Client: The target is a DUF1540 domain-containing protein from Agrococcus.

Its sequence is: MTIEQLPTVTSCSATDCGYNHDGCHAPAITVGGDGAGCATFLPLGIDGGLPKVISHVGACQRTECVHNQSALCLAGEVRIAGGQGTAHCETYEAA

The starting nanobody is: QVQLVESGGGLVQAGGSLRLSCAASGATIKGINWTWFRQAPGKEREFVAAVDWTGIITTYLPSVKGRFTISRDNAKNTVYLQMSSLKPEDTAVYYCGGVGLDLSRGGELVAYWGQGTQVTVSS

Structure prediction before any mutation:
Amino acid sequence: MTIEQLPTVTSCSATDCGYNHDGCHAPAITVGGDGAGCATFLPLGIDGGLPKVISHVGACQRTECVHNQSALCLAGEVRIAGGQGTAHCETYEAA
Amino acid sequence: QVQLVESGGGLVQAGGSLRLSCAASGATIKGINWTWFRQAPGKEREFVAAVDWTGIITTYLPSVKGRFTISRDNAKNTVYLQMSSLKPEDTAVYYCGGVGLDLSRGGELVAYWGQGTQVTVSS
Repeated sequence: MTIEQLPTVTSCSATDCGYNHDGCHAPAITVGGDGAGCATFLPLGIDGGLPKVISHVGACQRTECVHNQSALCLAGEVRIAGGQGTAHCETYEAA
Repeated sequence: QVQLVESGGGLVQAGGSLRLSCAASGATIKGINWTWFRQAPGKEREFVAAVDWTGIITTYLPSVKGRFTISRDNAKNTVYLQMSSLKPEDTAVYYCGGVGLDLSRGGELVAYWGQGTQVTVSS
């Protein structure tokens, strides 16, 4: 697979995540189980972001999502929402 | 072109253990978020485990949580999947993948996908 085949994370409102520096700077995130959560969420006090990196979705566990194909996301872009120590995929849509 | 190379697969009895390894071939990759997937015959590929580039955040498929452990060795640019308490339903080809910076290409962000290693768990 190539980086162009993975959707970008265009916004993330979880400002308490250590990857969030005016947007997500993790090279890739995993969308997790319950609530389509961002399983890559990094607690405050740890700086994990890489300068100038545009984040992508590297894997998704939500196999029922209309955008999921074989544990990958095929959406063009993904939005993440959150706060208070959690985050979730807003682009999630059950089939 | 950089390739991830998996190793450590094989045939094992139910209840047994294996340790899979995945290393980048041909270049040094920095900042990678490692992921393990698996695909059994006749089934779609599924997520197994992920570790972020800091090494602090790990994520697991619920059916393997407590039995599998993902870890990374940044000095060796390698990710591992320690599998224990193996069950016949764990039989699959295991793939590693990731997104990281390719230092041989000036730090370009790239995605990688390995060739896979067969794991067979007999009853």

Consultant: All structures and binding outcomes here are computed predictions, not laboratory measurements.

Client: Numbering sequentially along each chain, what does the nanobody edit G31Y do?

Consultant: It gives a better predicted binder, which becomes the best design so far. The glycine, in CDR1, only grazes the target's P27 and L50, whereas tyrosine rests against L50. Having a side chain to cover that leucine may be what helps. Elsewhere, the binder's W53 gains contact with target P27, and its V99 loses target I3.

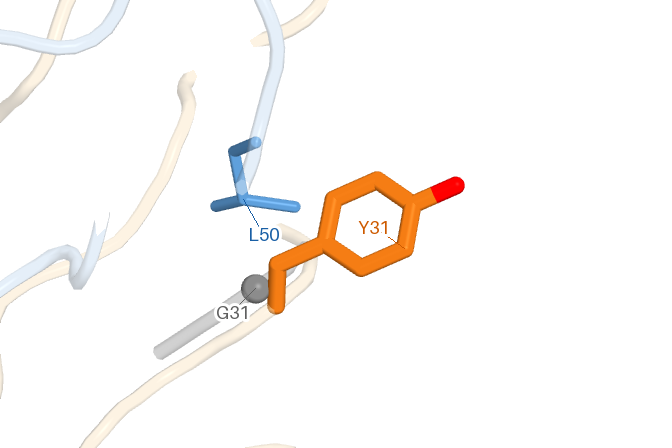
G31Y beside target L50, with the old side chain gray, the new one orange and target residues blue. Dashes in these pictures mark polar contacts in a single prediction; only those that persist from model to model count as bonds in the text.

Client: What about Y31D together with V99L?

Consultant: That variant is a far poorer predicted binder. Beforehand, Y31 meets target L50, and V99 in CDR3 lies against target P27 and A28. Afterwards, the nanobody cannot be placed reliably. A charge beside leucine or crowding at position 99 could be responsible, but the two cannot be separated.

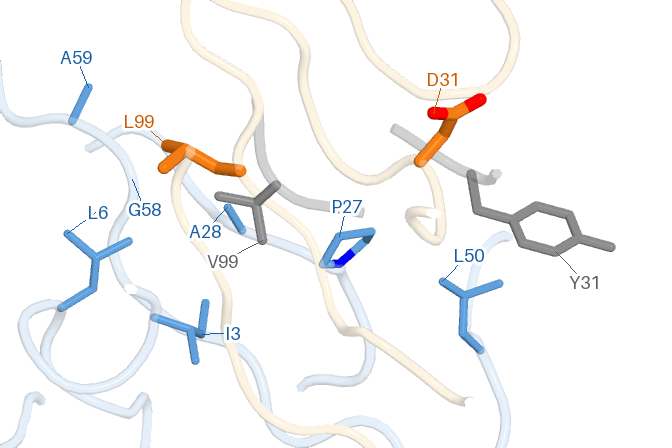
V99L and Y31D, overlaid on the earlier pose, with target residues including P27, A28 and L50.

Client: And A50G with I56L?

Consultant: Predicted binding is about the same, so neither CDR2 edit is kept. A50 hardly reaches target T30, and glycine has no consistent partner. Leucine at 56 meets target L42 and I46 just as isoleucine does, which is unsurprising for such similar side chains.

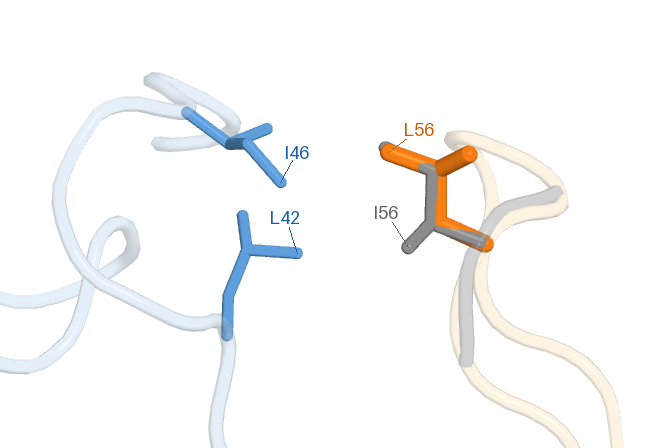
I56L with target L42 and I46.

Client: How does I56E fare?

Consultant: It is neither a better nor a poorer predicted binder, and I56 stays. Glutamate still lies against target L42 and I46, although the binder's E44 loses a hydrogen bond to target S70. Perhaps position 56 is open enough for the side chain's carbons to touch the target while its charge stays in water.

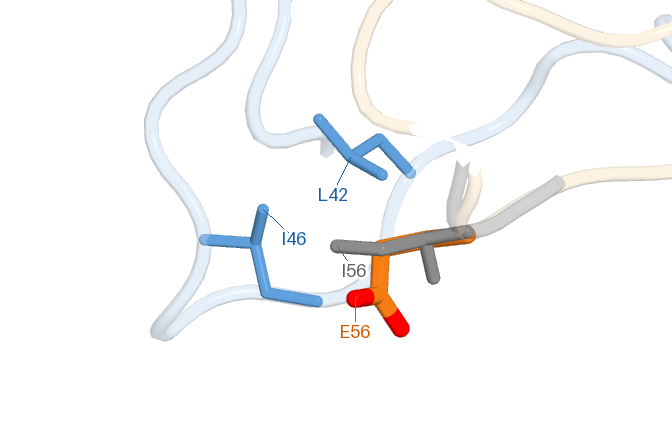
I56E alongside target L42 and I46.

Client: What comes of T35I plus V110N?

Consultant: A comparable predicted binder, so both are set aside. In CDR1, T35 skims target A59, while isoleucine settles against target G58 with no evident benefit. In CDR3, position 110 only brushes target I3, whether it is valine or asparagine.

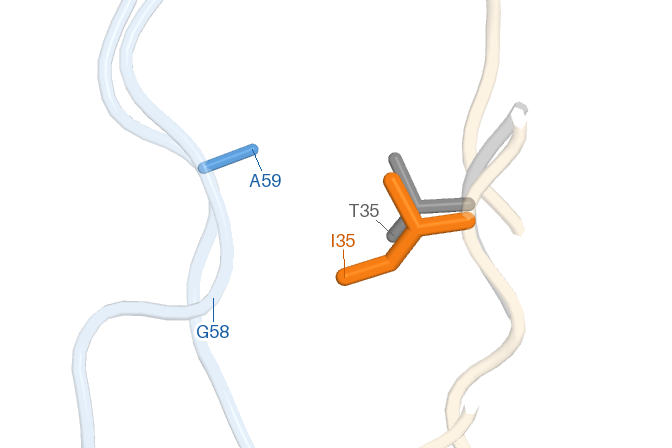
T35I near target G58 and A59.

Client: And T35V combined with D52N?

Consultant: This is a much poorer predicted binder. T35 has little contact to lose, but D52 in CDR2 both touches and hydrogen-bonds to target Y19. The variant has no dependable placement, so its contacts are unknown. Neutral asparagine may be a weaker partner for tyrosine than charged aspartate, though T35V could also contribute.

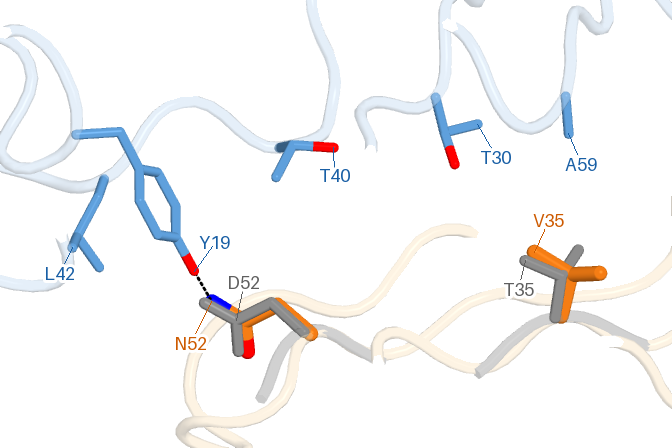
D52N and T35V with target Y19, T30, T40, L42 and A59.

Client: What happens with Y31F alone?

Consultant: It makes a far poorer predicted binder. The contact with target L50 gives way to an uncertain arrangement of the whole complex. Phenylalanine lacks only tyrosine's hydroxyl, which suggests that polarity matters here. However, Y31 shows no hydrogen bond to the target, so the contacts do not explain the drop.

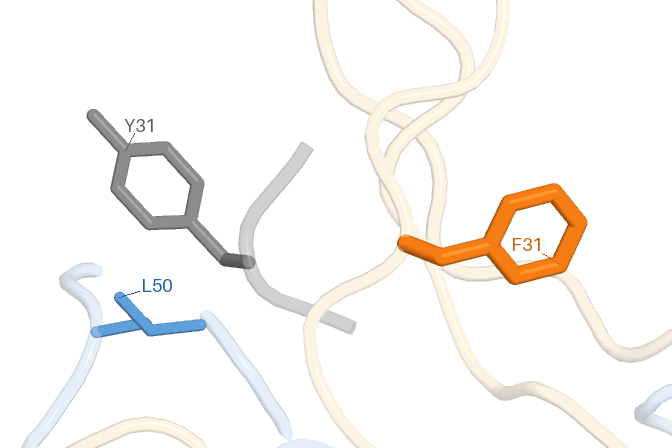
Y31F, superimposed on the earlier pose, beside target L50.

Client: How about I57S and V110G?

Consultant: Together they yield a better predicted binder, and both join G31Y in the best design so far. I57 in CDR2 leans on target T40 and L42. Serine keeps the T40 contact and forms hydrogen bonds to the backbone of target T40 and F41, a stretch that seems to suit a small hydroxyl-bearing residue. Position 110 still only grazes target I3. The contacts point toward serine, but no variant isolates it, so the gain belongs to the pair.

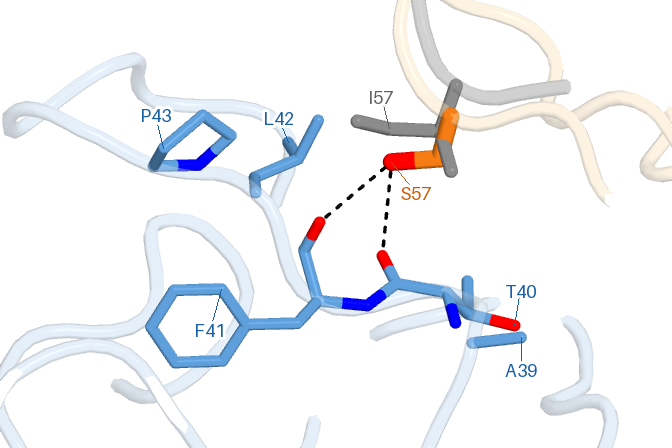
I57S against the target stretch from A39 to P43.

Client: What do Y31V and L109D do?

Consultant: The result is a much poorer predicted binder. Y31 covers target L50, and L109 in CDR3 nestles among target I3, P27 and V53, but with the edits no trustworthy complex emerges. Aspartate would plausibly be costly in that nonpolar patch, though valine at 31 may do harm too.

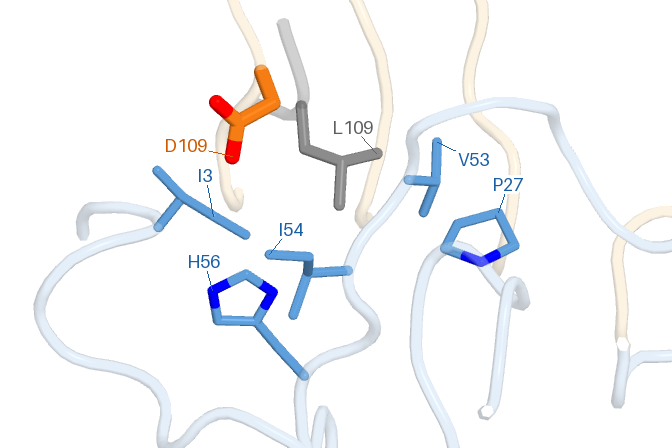
L109D, placed on the earlier pose, with target I3, P27, V53, I54 and H56.

Client: And T59L?

Consultant: Predicted binding hardly moves, and T59 is retained. This CDR2 threonine touches target A39 and hydrogen-bonds to its backbone. Leucine gives up the bond but spreads across target G32, A39 and Q61, while the binder's A50 comes against target T30. The added packing may offset the lost bond.

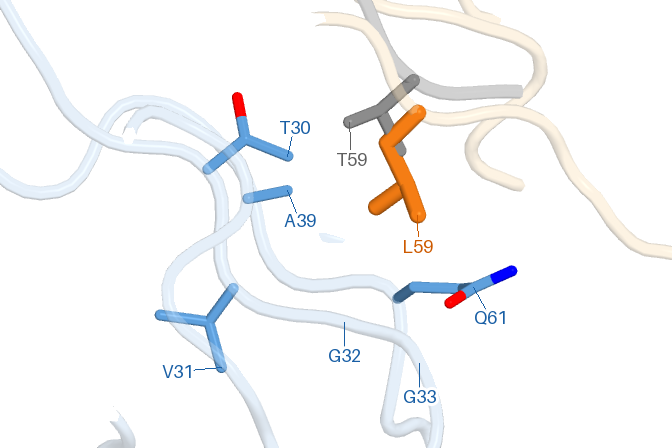
T59L among target residues including T30, G32, A39 and Q61.

Client: What is the effect of D52Q?

Consultant: The variant is a far poorer predicted binder. Aspartate's hydrogen bond and contact with target Y19 disappear, and the longer glutamine instead bonds to the backbone of target A28 and touches target T40. The neighboring binder residue W53 also loses its bond to the backbone of target G48. Apparently a hydrogen bond elsewhere cannot replace this arrangement.

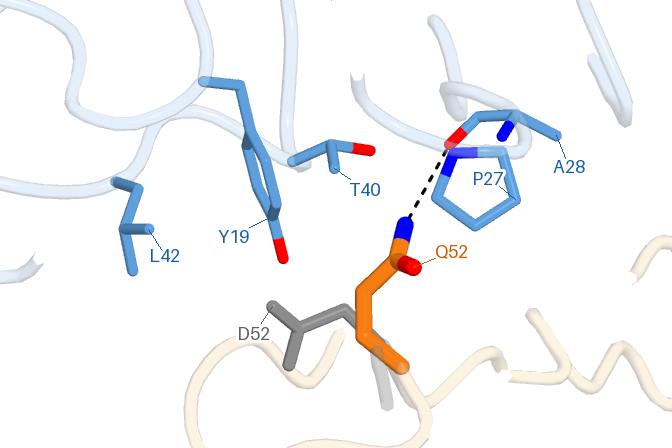
D52Q with target Y19, P27, A28, T40 and L42.

Client: How does Y31S compare?

Consultant: It is roughly level with the best design so far as a predicted binder, so Y31 stays. Serine touches target L50 as tyrosine does, suggesting that a large aromatic ring is not required.

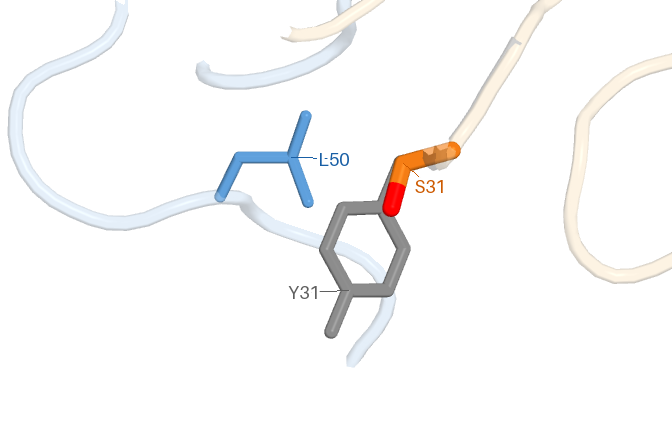
Y31S next to target L50.

Client: And Y31L?

Consultant: A far poorer predicted binder results. Leucine might seem a natural replacement against target L50, yet the variant finds no reliable position on the target. With phenylalanine also failing and serine tolerated, purely nonpolar side chains appear unwelcome here, for reasons the contacts do not reveal.

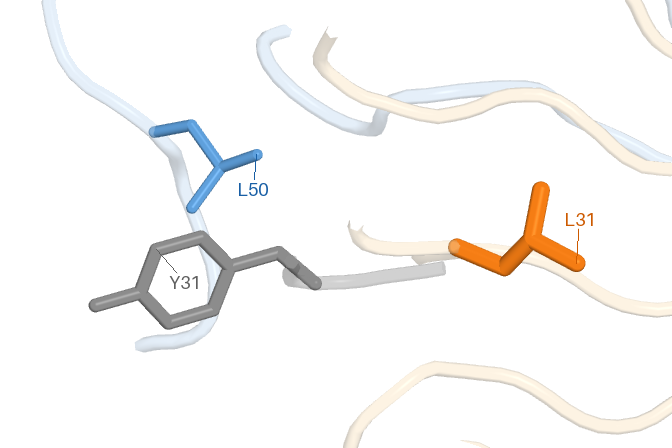
Y31L, overlaid on the earlier pose, near target L50.

Client: What about N33D?

Consultant: It is a poorer predicted binder and is not kept. At this CDR1 position, both residues touch target P27 and hydrogen-bond to the backbone of target A28. The binder's W53 and T59 gain bonds to target Y19 and Q61 respectively, while its Y60 backbone loses one to Q61. These shifts do not clearly explain the decline. One possibility is that a negative charge is costly to bury against the target's backbone.

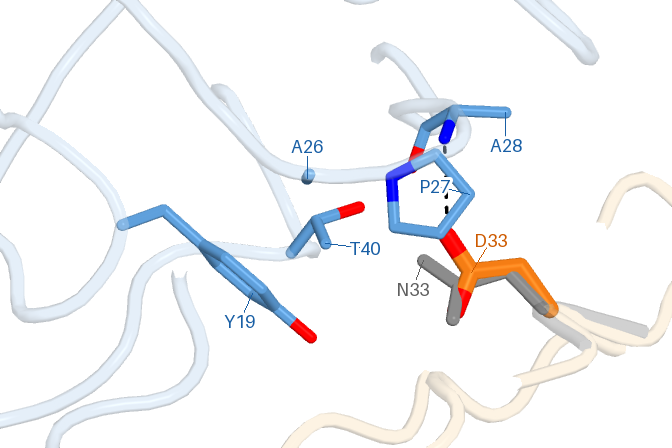
N33D with target Y19, A26, P27, A28 and T40.

Client: How does Y31R turn out?

Consultant: As a predicted binder it is essentially unchanged, and tyrosine remains. Arginine also lies against target L50. Tyrosine, serine and arginine differ greatly in size, but each carries a polar group, which may suit a partly exposed position.

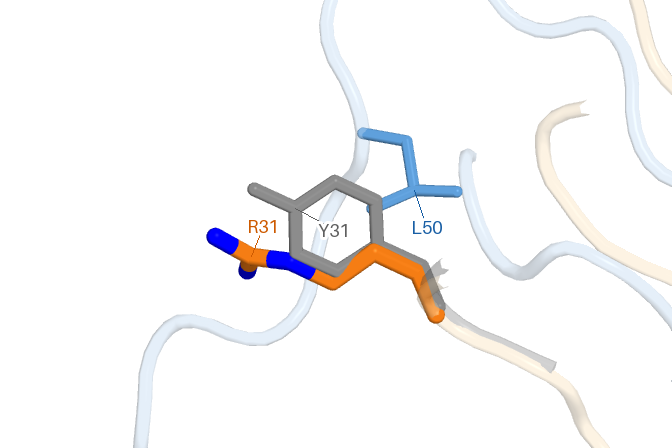
Y31R beside target L50.

Client: And D52V?

Consultant: That edit makes a much poorer predicted binder. Valine cannot reproduce aspartate's hydrogen bond to target Y19, and it only skims Y19 and target T40. The binder's W53 also loses its contacts with target Y19 and G48, including the backbone bond. As with glutamine, this suggests that D52 both holds Y19 and helps position W53.

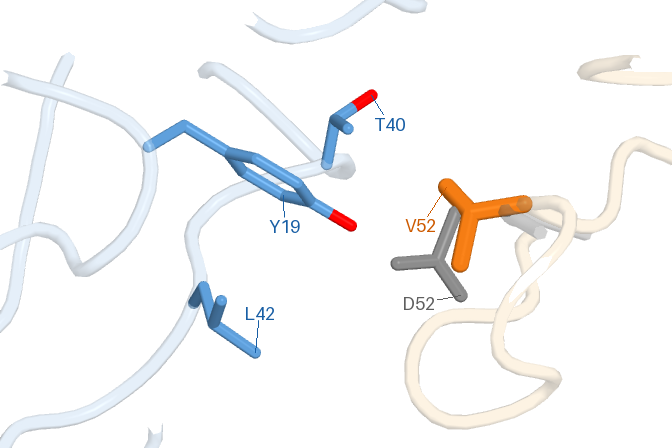
D52V with target Y19, T40 and L42.

Client: Which design is best overall?

Consultant: The one carrying G31Y, I57S and V110G. It is a far better predicted binder than the start, with moderate confidence in its modelled interface.

Its sequence is: QVQLVESGGGLVQAGGSLRLSCAASGATIKYINWTWFRQAPGKEREFVAAVDWTGISTTYLPSVKGRFTISRDNAKNTVYLQMSSLKPEDTAVYYCGGVGLDLSRGGELGAYWGQGTQVTVSS

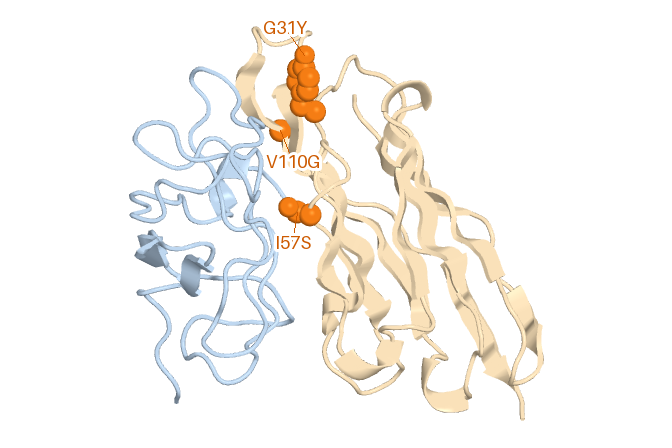
The whole final complex, with the target pale blue, the binder pale orange and the side chains that differ from the start as orange spheres.

Client: What does this target want from a binder?

Consultant: The predictions favor specific polar contacts surrounded by nonpolar packing. In CDR2, they favor aspartate at 52 facing target Y19, next to W53, which reaches target Y19, P27, G48 and L50. Serine at 57, bonded to the backbone of target T40 and F41, is favored in company with glycine at 110. In CDR1, they prefer neutral asparagine to aspartate at 33, and tyrosine, serine or arginine at 31 against target L50.

In CDR3, nonpolar V99, L101 and L109 together cover target I3, P27, A28, L50 and V53. The framework contributes too, with F37 and F47 around target A59, and E44 and R45 bonded to target S70. The case for these residues and W53 rests mainly on modelled contacts, since none is edited alone. Binder positions 56 and 59 accept the replacements tried, without gain.

The predictions argue against replacing D52, putting phenylalanine or leucine at 31, or putting aspartate at 33. Y31D with V99L, and Y31V with L109D, are disfavored as pairs, with each edit's share unresolved.